# Binding a strand and a helix on a universal stress protein

A binder at this site has to satisfy several kinds of chemistry at once. The target, a universal stress protein from a Gammaproteobacteria bacterium, presents a β-strand whose backbone offers hydrogen bonds, beside a helix with exposed nonpolar side chains. Charged groups border both, so covering the greasy surface means accommodating polar neighbours too.

Target sequence: MSQENTCIIAALDLSDDLEAVASKARYLADCMQLPVRLLHIIDDQALIELSNEFGPGNTPGSGYIQQELRDEYIARHKIGARLNLSDNQLGELEIRAGQHCAKTLEQRARDLNASVIVTGQPETHFGSVVSHLARHAHCDVYIVRTRPK

Starting binder, a 63-residue minibinder: MSYIEYDIDEFDDLLEDFEDEDFVIIVLNVRENGEERRYAIVISDEDDKPSVKVYLLIRRAAQ

Predicted structure:
Amino acid sequence: MSQENTCIIAALDLSDDLEAVASKARYLADCMQLPVRLLHIIDDQALIELSNEFGPGNTPGSGYIQQELRDEYIARHKIGARLNLSDNQLGELEIRAGQHCAKTLEQRARDLNASVIVTGQPETHFGSVVSHLARHAHCDVYIVRTRPK
Amino acid sequence: MSYIEYDIDEFDDLLEDFEDEDFVIIVLNVRENGEERRYAIVISDEDDKPSVKVYLLIRRAAQ
């Protein structure tokens, strides 16, 4: 009955590639008849800033954040609107915190037995999640970037 | 299929080669002759013409 308990992960960054990543992941998932998991890893600086406004609510390295912080974060970055998600679909978005975004993503993909990680080109020059995944991910990685010319 | 060997630790430089282009990069993990290999297939738009380049990602031995 089970489908090998695998999925396609859309690794969502708050850069301008958010919609492209989700769209590619959904396309691949439809073709492969696999579920999509939308996953966003909060970078450490953003988590620190959010926690300072709401007081300590998360244990460092726990991977999960308290619901109030999650709701505020989603609202601030307009994640629901940017992904065109209903309230129910937004509840299925997985948001995790970790000391190292790329390692947190890689470990979660292993825990979910992902077949593919779909990710975008990061905007920063430091700590490239894309380079980490290319070097270390257990599964295939699709890296998508589109830019107007 | 032909491919170019590319140092996996320099993957950021590969991304920079395509910084002004739309691209899809597919990192594939395959098993060949009992050996695990990792390829990067770069599909990009070059002067409105599709371009495909294949790299075998290798890890150079530390000295």

All structures and binding outcomes here are computational estimates, and none has been measured.

In the starting model, the binder's second strand pairs with the target's strand, binder F23, I25 and V27 making backbone hydrogen bonds to target R145, I143 and V141. The binder's first helix lies against target V130, S131 and A134. Each mutant is made from the best design so far, which I call the parent, and is compared with it.

## 1. F11M

Predicted affinity for the target falls after F11M. In the parent, F11 reaches from the binder's helix to target V130, S131, A134 and I143, bridging the target's helix and strand. The mutant cannot be placed reliably, so its contacts are unknown. A flexible methionine may be a poor stand-in for a broad, rigid ring. F11 stays.

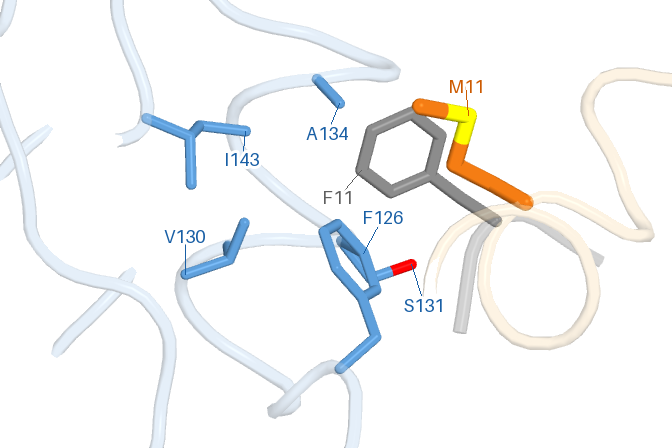
F11M near target F126, V130, S131, A134 and I143, with the old side chain gray, the new one orange and target residues blue. These views use one predicted model apiece and draw its polar contacts as dashes; the description keeps to bonds found in a majority of the models.

## 2. F23Y

Swap in F23Y and the binder is predicted to bind more tightly. At this end of the binder's pairing strand, phenylalanine lies against target Q121 and R145. Tyrosine gives up Q121 but keeps both the side-chain contact and the backbone pairing with R145. Its hydroxyl may suit these polar surroundings, although no new hydrogen bond appears to explain the gain. This mutant becomes the parent.

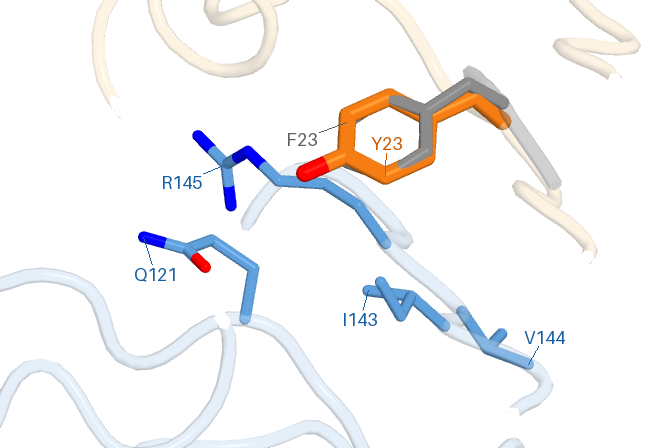
F23Y beside target Q121, I143, V144 and R145.

## 3. Y23T

With the new parent as the baseline, Y23T lowers predicted affinity. Threonine still pairs with the backbone of target R145 but no longer rests against that residue. Binder D20 and D22 also lose hydrogen bonds to target R147, while binder L15 gains one to Q121. Threonine generally favors strands, so the likelier problem is the missing ring, which may also steady the preceding loop. Y23 stays.

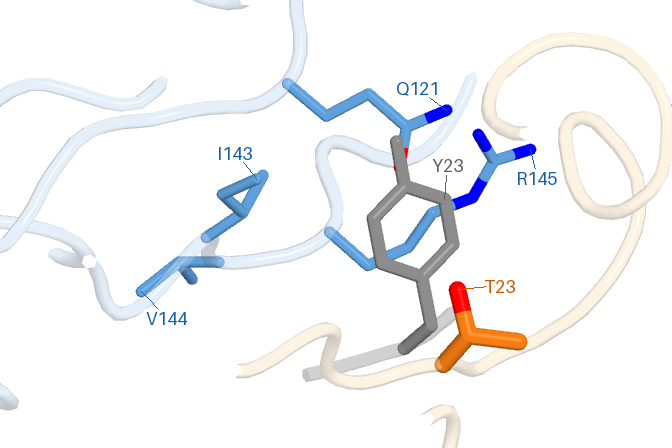
Y23T with target Q121, I143, V144 and R145.

## 4. L28F

Predicted affinity is essentially unchanged after L28F. Farther along the pairing strand, both leucine and phenylalanine touch target D140. Binder V27 loses its side-chain contact with V141, and binder N29 its hydrogen bonds to C139 and D140, without an evident net cost. A larger hydrophobe presumably has little to offer a carboxylate, and the parent is retained.

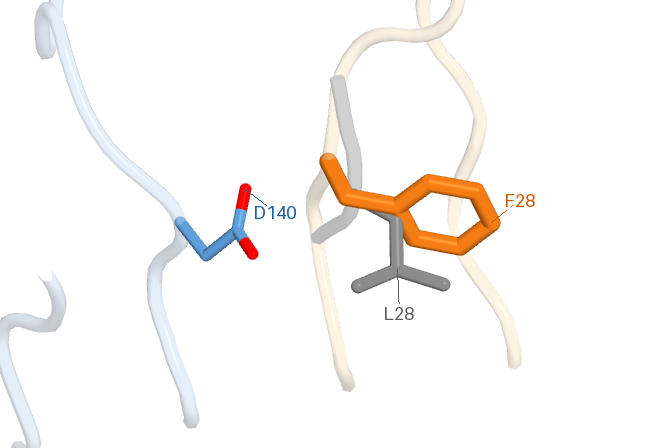
L28F next to target D140.

## 5. Y23M and I26Y

Put in Y23M and I26Y together and the model gives a weaker binder. M23 still touches target R145 but loses the backbone pairing. Y26, on the same strand, keeps isoleucine's contact with target Y142 and adds packing and a hydrogen bond to D140.

Elsewhere, binder V24 picks up Y142, binder L15 trades V130 for Q121, and binder D20 and D22 lose a hydrogen bond and a salt bridge, respectively, to R147. That loop also suffered with Y23T, which makes me suspect the loss of Y23, but the substitutions are not separated here. Neither is kept.

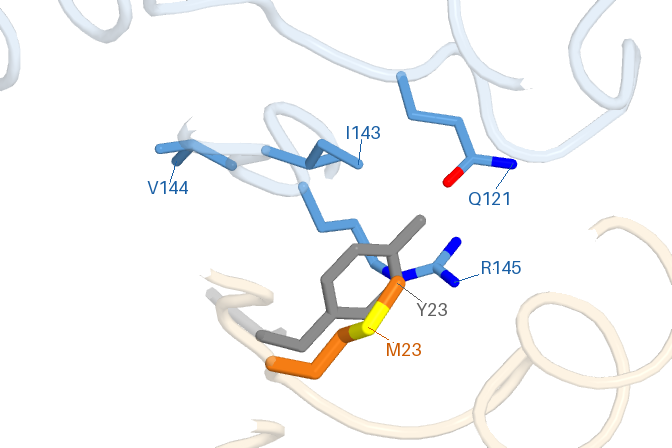
Y23M among target Q121, I143, V144 and R145.

## 6. L28K

Relative to the parent, L28K raises predicted affinity. Lysine preserves leucine's contact with target D140 and adds a salt bridge, though binder V27 again loses its side-chain contact with V141. Since phenylalanine brought no benefit here, complementary charge is a more plausible explanation than bulk. K28 joins Y23 in the parent.

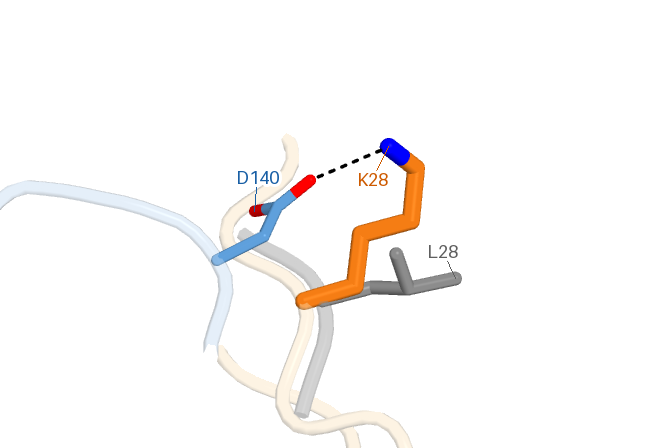
L28K alongside target D140.

## 7. S44V and D45E

Predicted affinity improves after S44V with D45E. Position 44 is in the binder's third strand and 45 in the following loop, and neither has a persistent contact with the target before or after. The contacts therefore do not explain the gain. Valine's preference for strands might help the fold, but neither substitution can be credited alone. Both are carried forward.

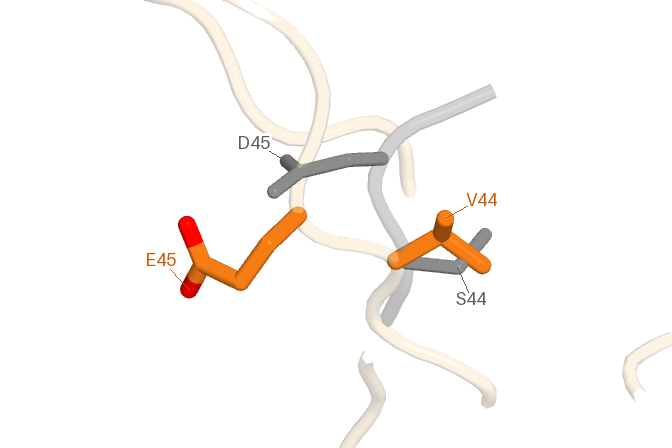
S44V and D45E, with no target residue close enough to draw.

## 8. E19M and I25V

Introduce E19M and I25V and the binder is expected to hold less tightly. Loop position 19 keeps its backbone hydrogen bond to target R145, and strand position 25 keeps both pairing and packing with I143. Binder F11 and R38 even gain contacts with V130 and A134, respectively. The smaller valine might fit I143 less snugly, or the lost charge at 19 might matter, but the contacts do not settle it. The parent stands.

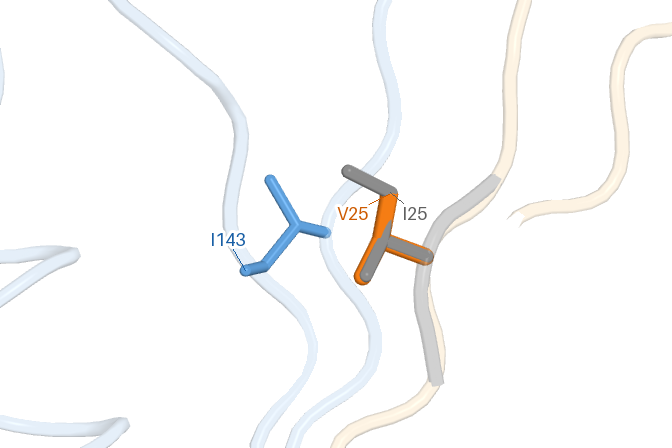
I25V against target I143.

## 9. E19Y and R38W

Measured against the parent's prediction, E19Y with R38W lowers affinity. Y19 retains the backbone bond to target R145 and now leans on that residue too. From the binder's third strand, R38 had hydrogen-bonded to the backbone of target A134, R135 and A137, at the end of the helix, whereas tryptophan only grazes A134. Binder R59 gains a bond to the R135 backbone. Losing R38's network is the likely cost, though this pair cannot establish it. Both substitutions are dropped.

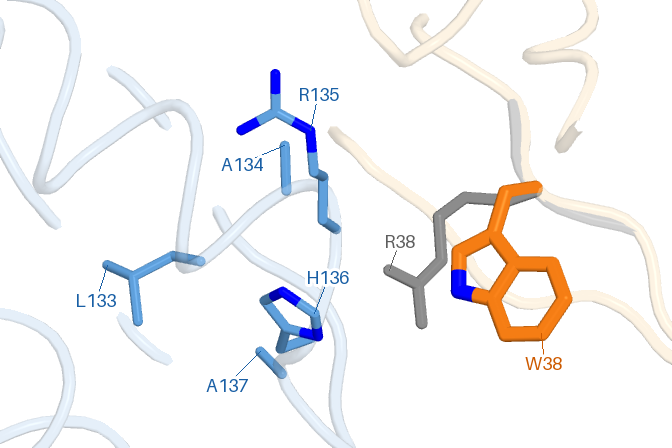
R38W by target L133, A134, R135, H136 and A137.

## 10. E35K

Predicted affinity stays about the same after E35K. Neither side chain at this third-strand position engages the target consistently, so the reversed charge probably has no partner to attract or repel. The parent keeps E35.

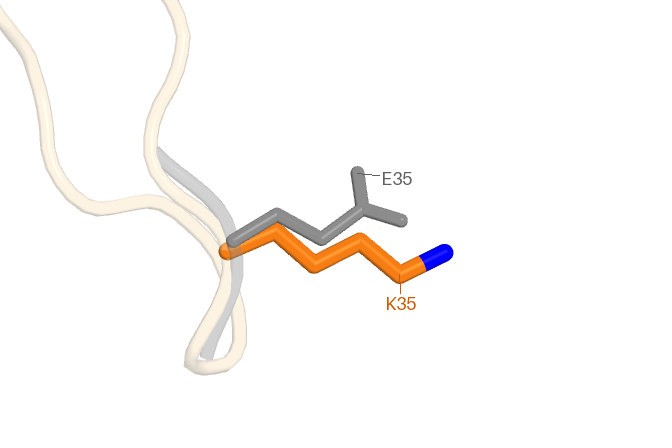
E35K, with no target residue near enough to show.

## 11. F11Y and D12N

Swap in F11Y and D12N and predicted binding becomes much weaker. Y11 still meets target S131 and A134 and picks up V130, but loses I143. Its helix neighbour D12 had hydrogen-bonded to S131, while asparagine merely brushes S128 and S131. New contacts from binder V24 to Y142 and R38 to A134 do not compensate.

A hydroxyl may be unwelcome in this largely nonpolar patch, and an amide is a poorer acceptor than a carboxylate. Either or both could be responsible, and neither is kept.

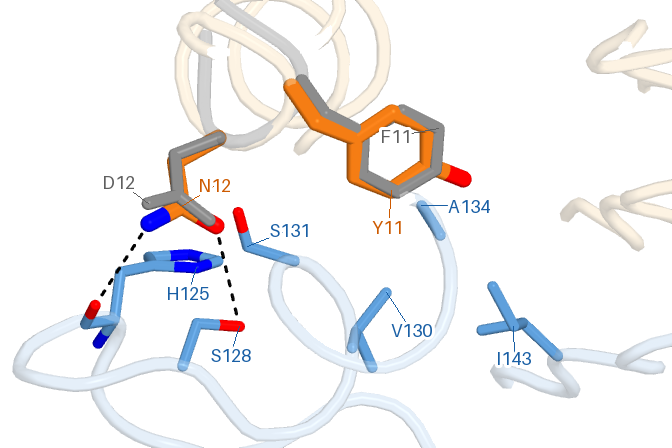
F11Y and D12N near target H125, S128, V130, S131, A134 and I143.

## 12. L15K

With the parent as the baseline, L15K sharply lowers predicted affinity. L15, a helical turn beyond F11, covers target V130. Lysine abandons that contact and makes only glancing ones with Q121 and E123, without a salt bridge. I infer that it removes useful hydrophobic packing and supplies little in return. L15 stays.

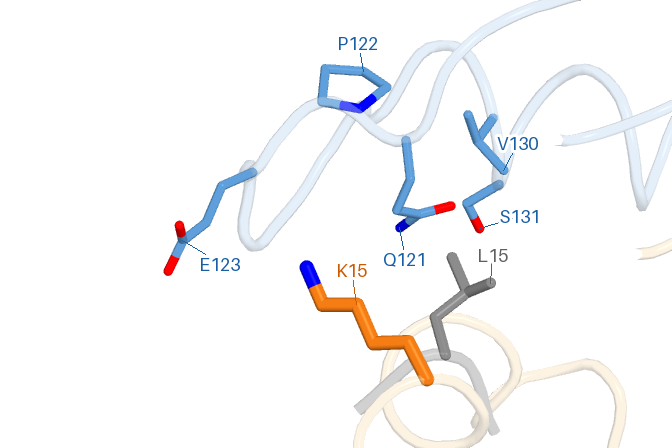
L15K with target Q121, P122, E123, V130 and S131.

## 13. E5L

Predicted affinity after E5L is much as before. Position 5, in the binder's first strand, makes no lasting contact with the target as either residue, so the added hydrophobic surface apparently has nothing on the target to cover. The parent is unchanged.

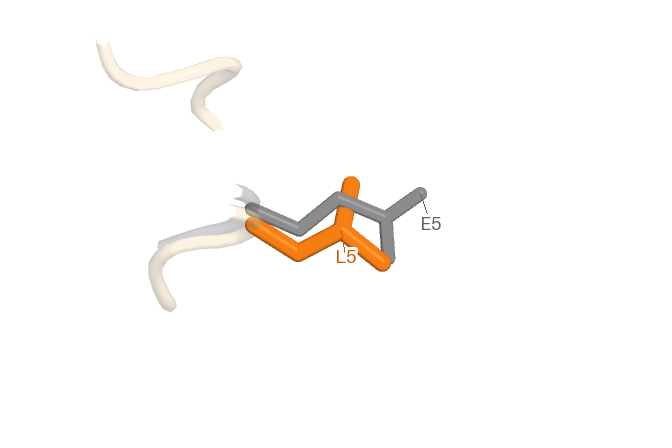
E5L, with no target residue within drawing range.

## 14. E19A

Put in E19A and the binder is predicted to bind about as well as the parent. The backbone hydrogen bond to target R145 survives, as it did with methionine and tyrosine. The glutamate side chain thus looks dispensable, which shifts suspicion toward I25V and R38W in the earlier pairs, although bulky residues at 19 could carry their own cost. E19 remains.

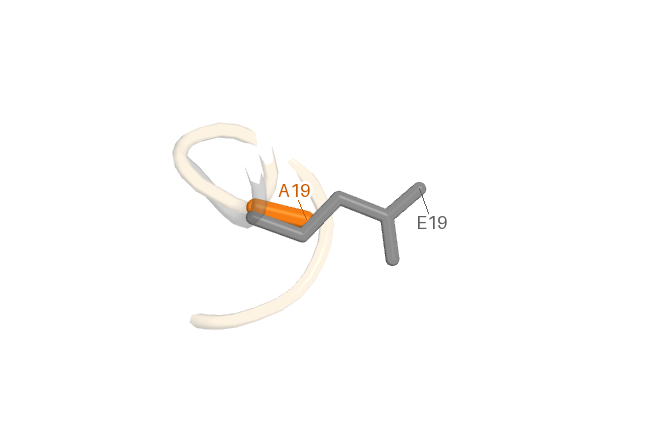
E19A, with no target residue close enough to appear.

## 15. R38L

Compared with the parent, R38L reduces predicted affinity. Leucine only skims target A134, and the hydrogen bonds to the backbone of A134, R135 and A137 disappear. This time position 38 changes alone. Carbonyls at the end of a helix are good partners for a guanidinium group, and neither leucine nor tryptophan reproduces that interaction. R38 stays.

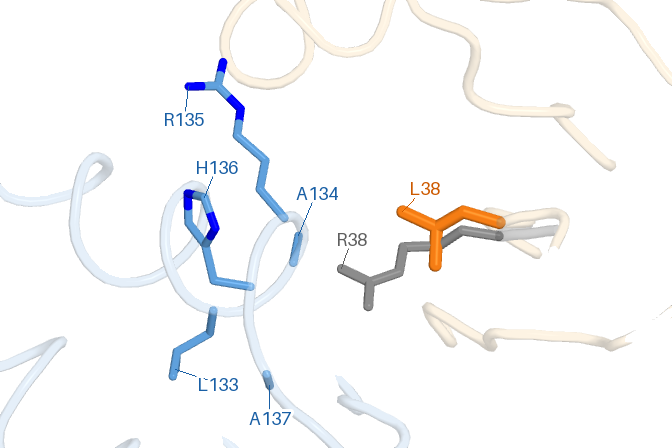
R38L beside target L133, A134, R135, H136 and A137.

## 16. I8Y

Predicted affinity drops after I8Y. In the loop before the binder's helix, I8 rests against target R135. Tyrosine keeps that contact and adds a hydrogen bond to the R135 backbone, and binder R38 also comes to touch R135. These gains do not explain the decline, though accommodating the larger ring might strain the loop. I8 is retained.

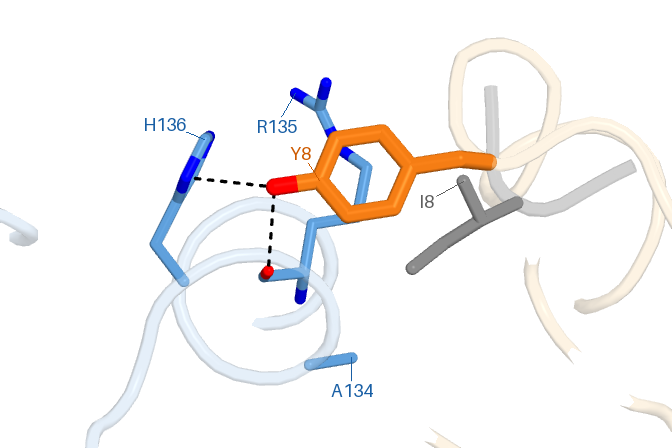
I8Y near target A134, R135 and H136.

## The resulting design

The best design overall is mutant 7, which carries F23Y, L28K, S44V and D45E. Its interface is modelled with confidence, and it is predicted to bind far better than the starting design.

Final sequence: MSYIEYDIDEFDDLLEDFEDEDYVIIVKNVRENGEERRYAIVIVEEDDKPSVKVYLLIRRAAQ

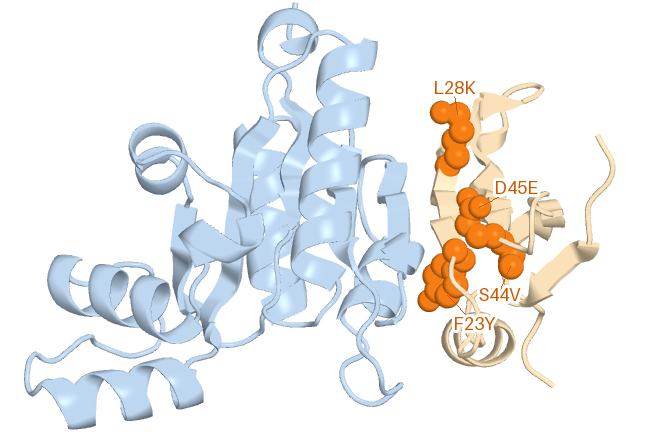
The final complex, with the target pale blue, the binder pale orange and side chains that differ from the start as orange spheres.

## What this target wants

The predictions favor a binder strand paired with target V141, I143 and R145, with tyrosine at binder position 23 against R145 and lysine at 28 opposite D140. Isoleucine remains the safer choice at 25. In the preceding loop, binder D22 forms a salt bridge with target R147, while position 19 appears to contribute through its backbone.

Along the target's helix, they favor binder F11 spanning A134 and I143, L15 covering V130, and a compact I8 against R135. The polar partners to preserve are binder R38, bonded to the backbone at the helix end, and probably D12, bonded to S131. V44 and E45 help as a pair, for reasons the interface does not reveal.

The changes to avoid are a charge at 15, a hydrophobe at 38, a small side chain at 23, methionine at 11, tyrosine at 8, and F11Y combined with D12N. Extra contacts alone are a poor guide, since several mutants gain them and are still predicted to bind more weakly.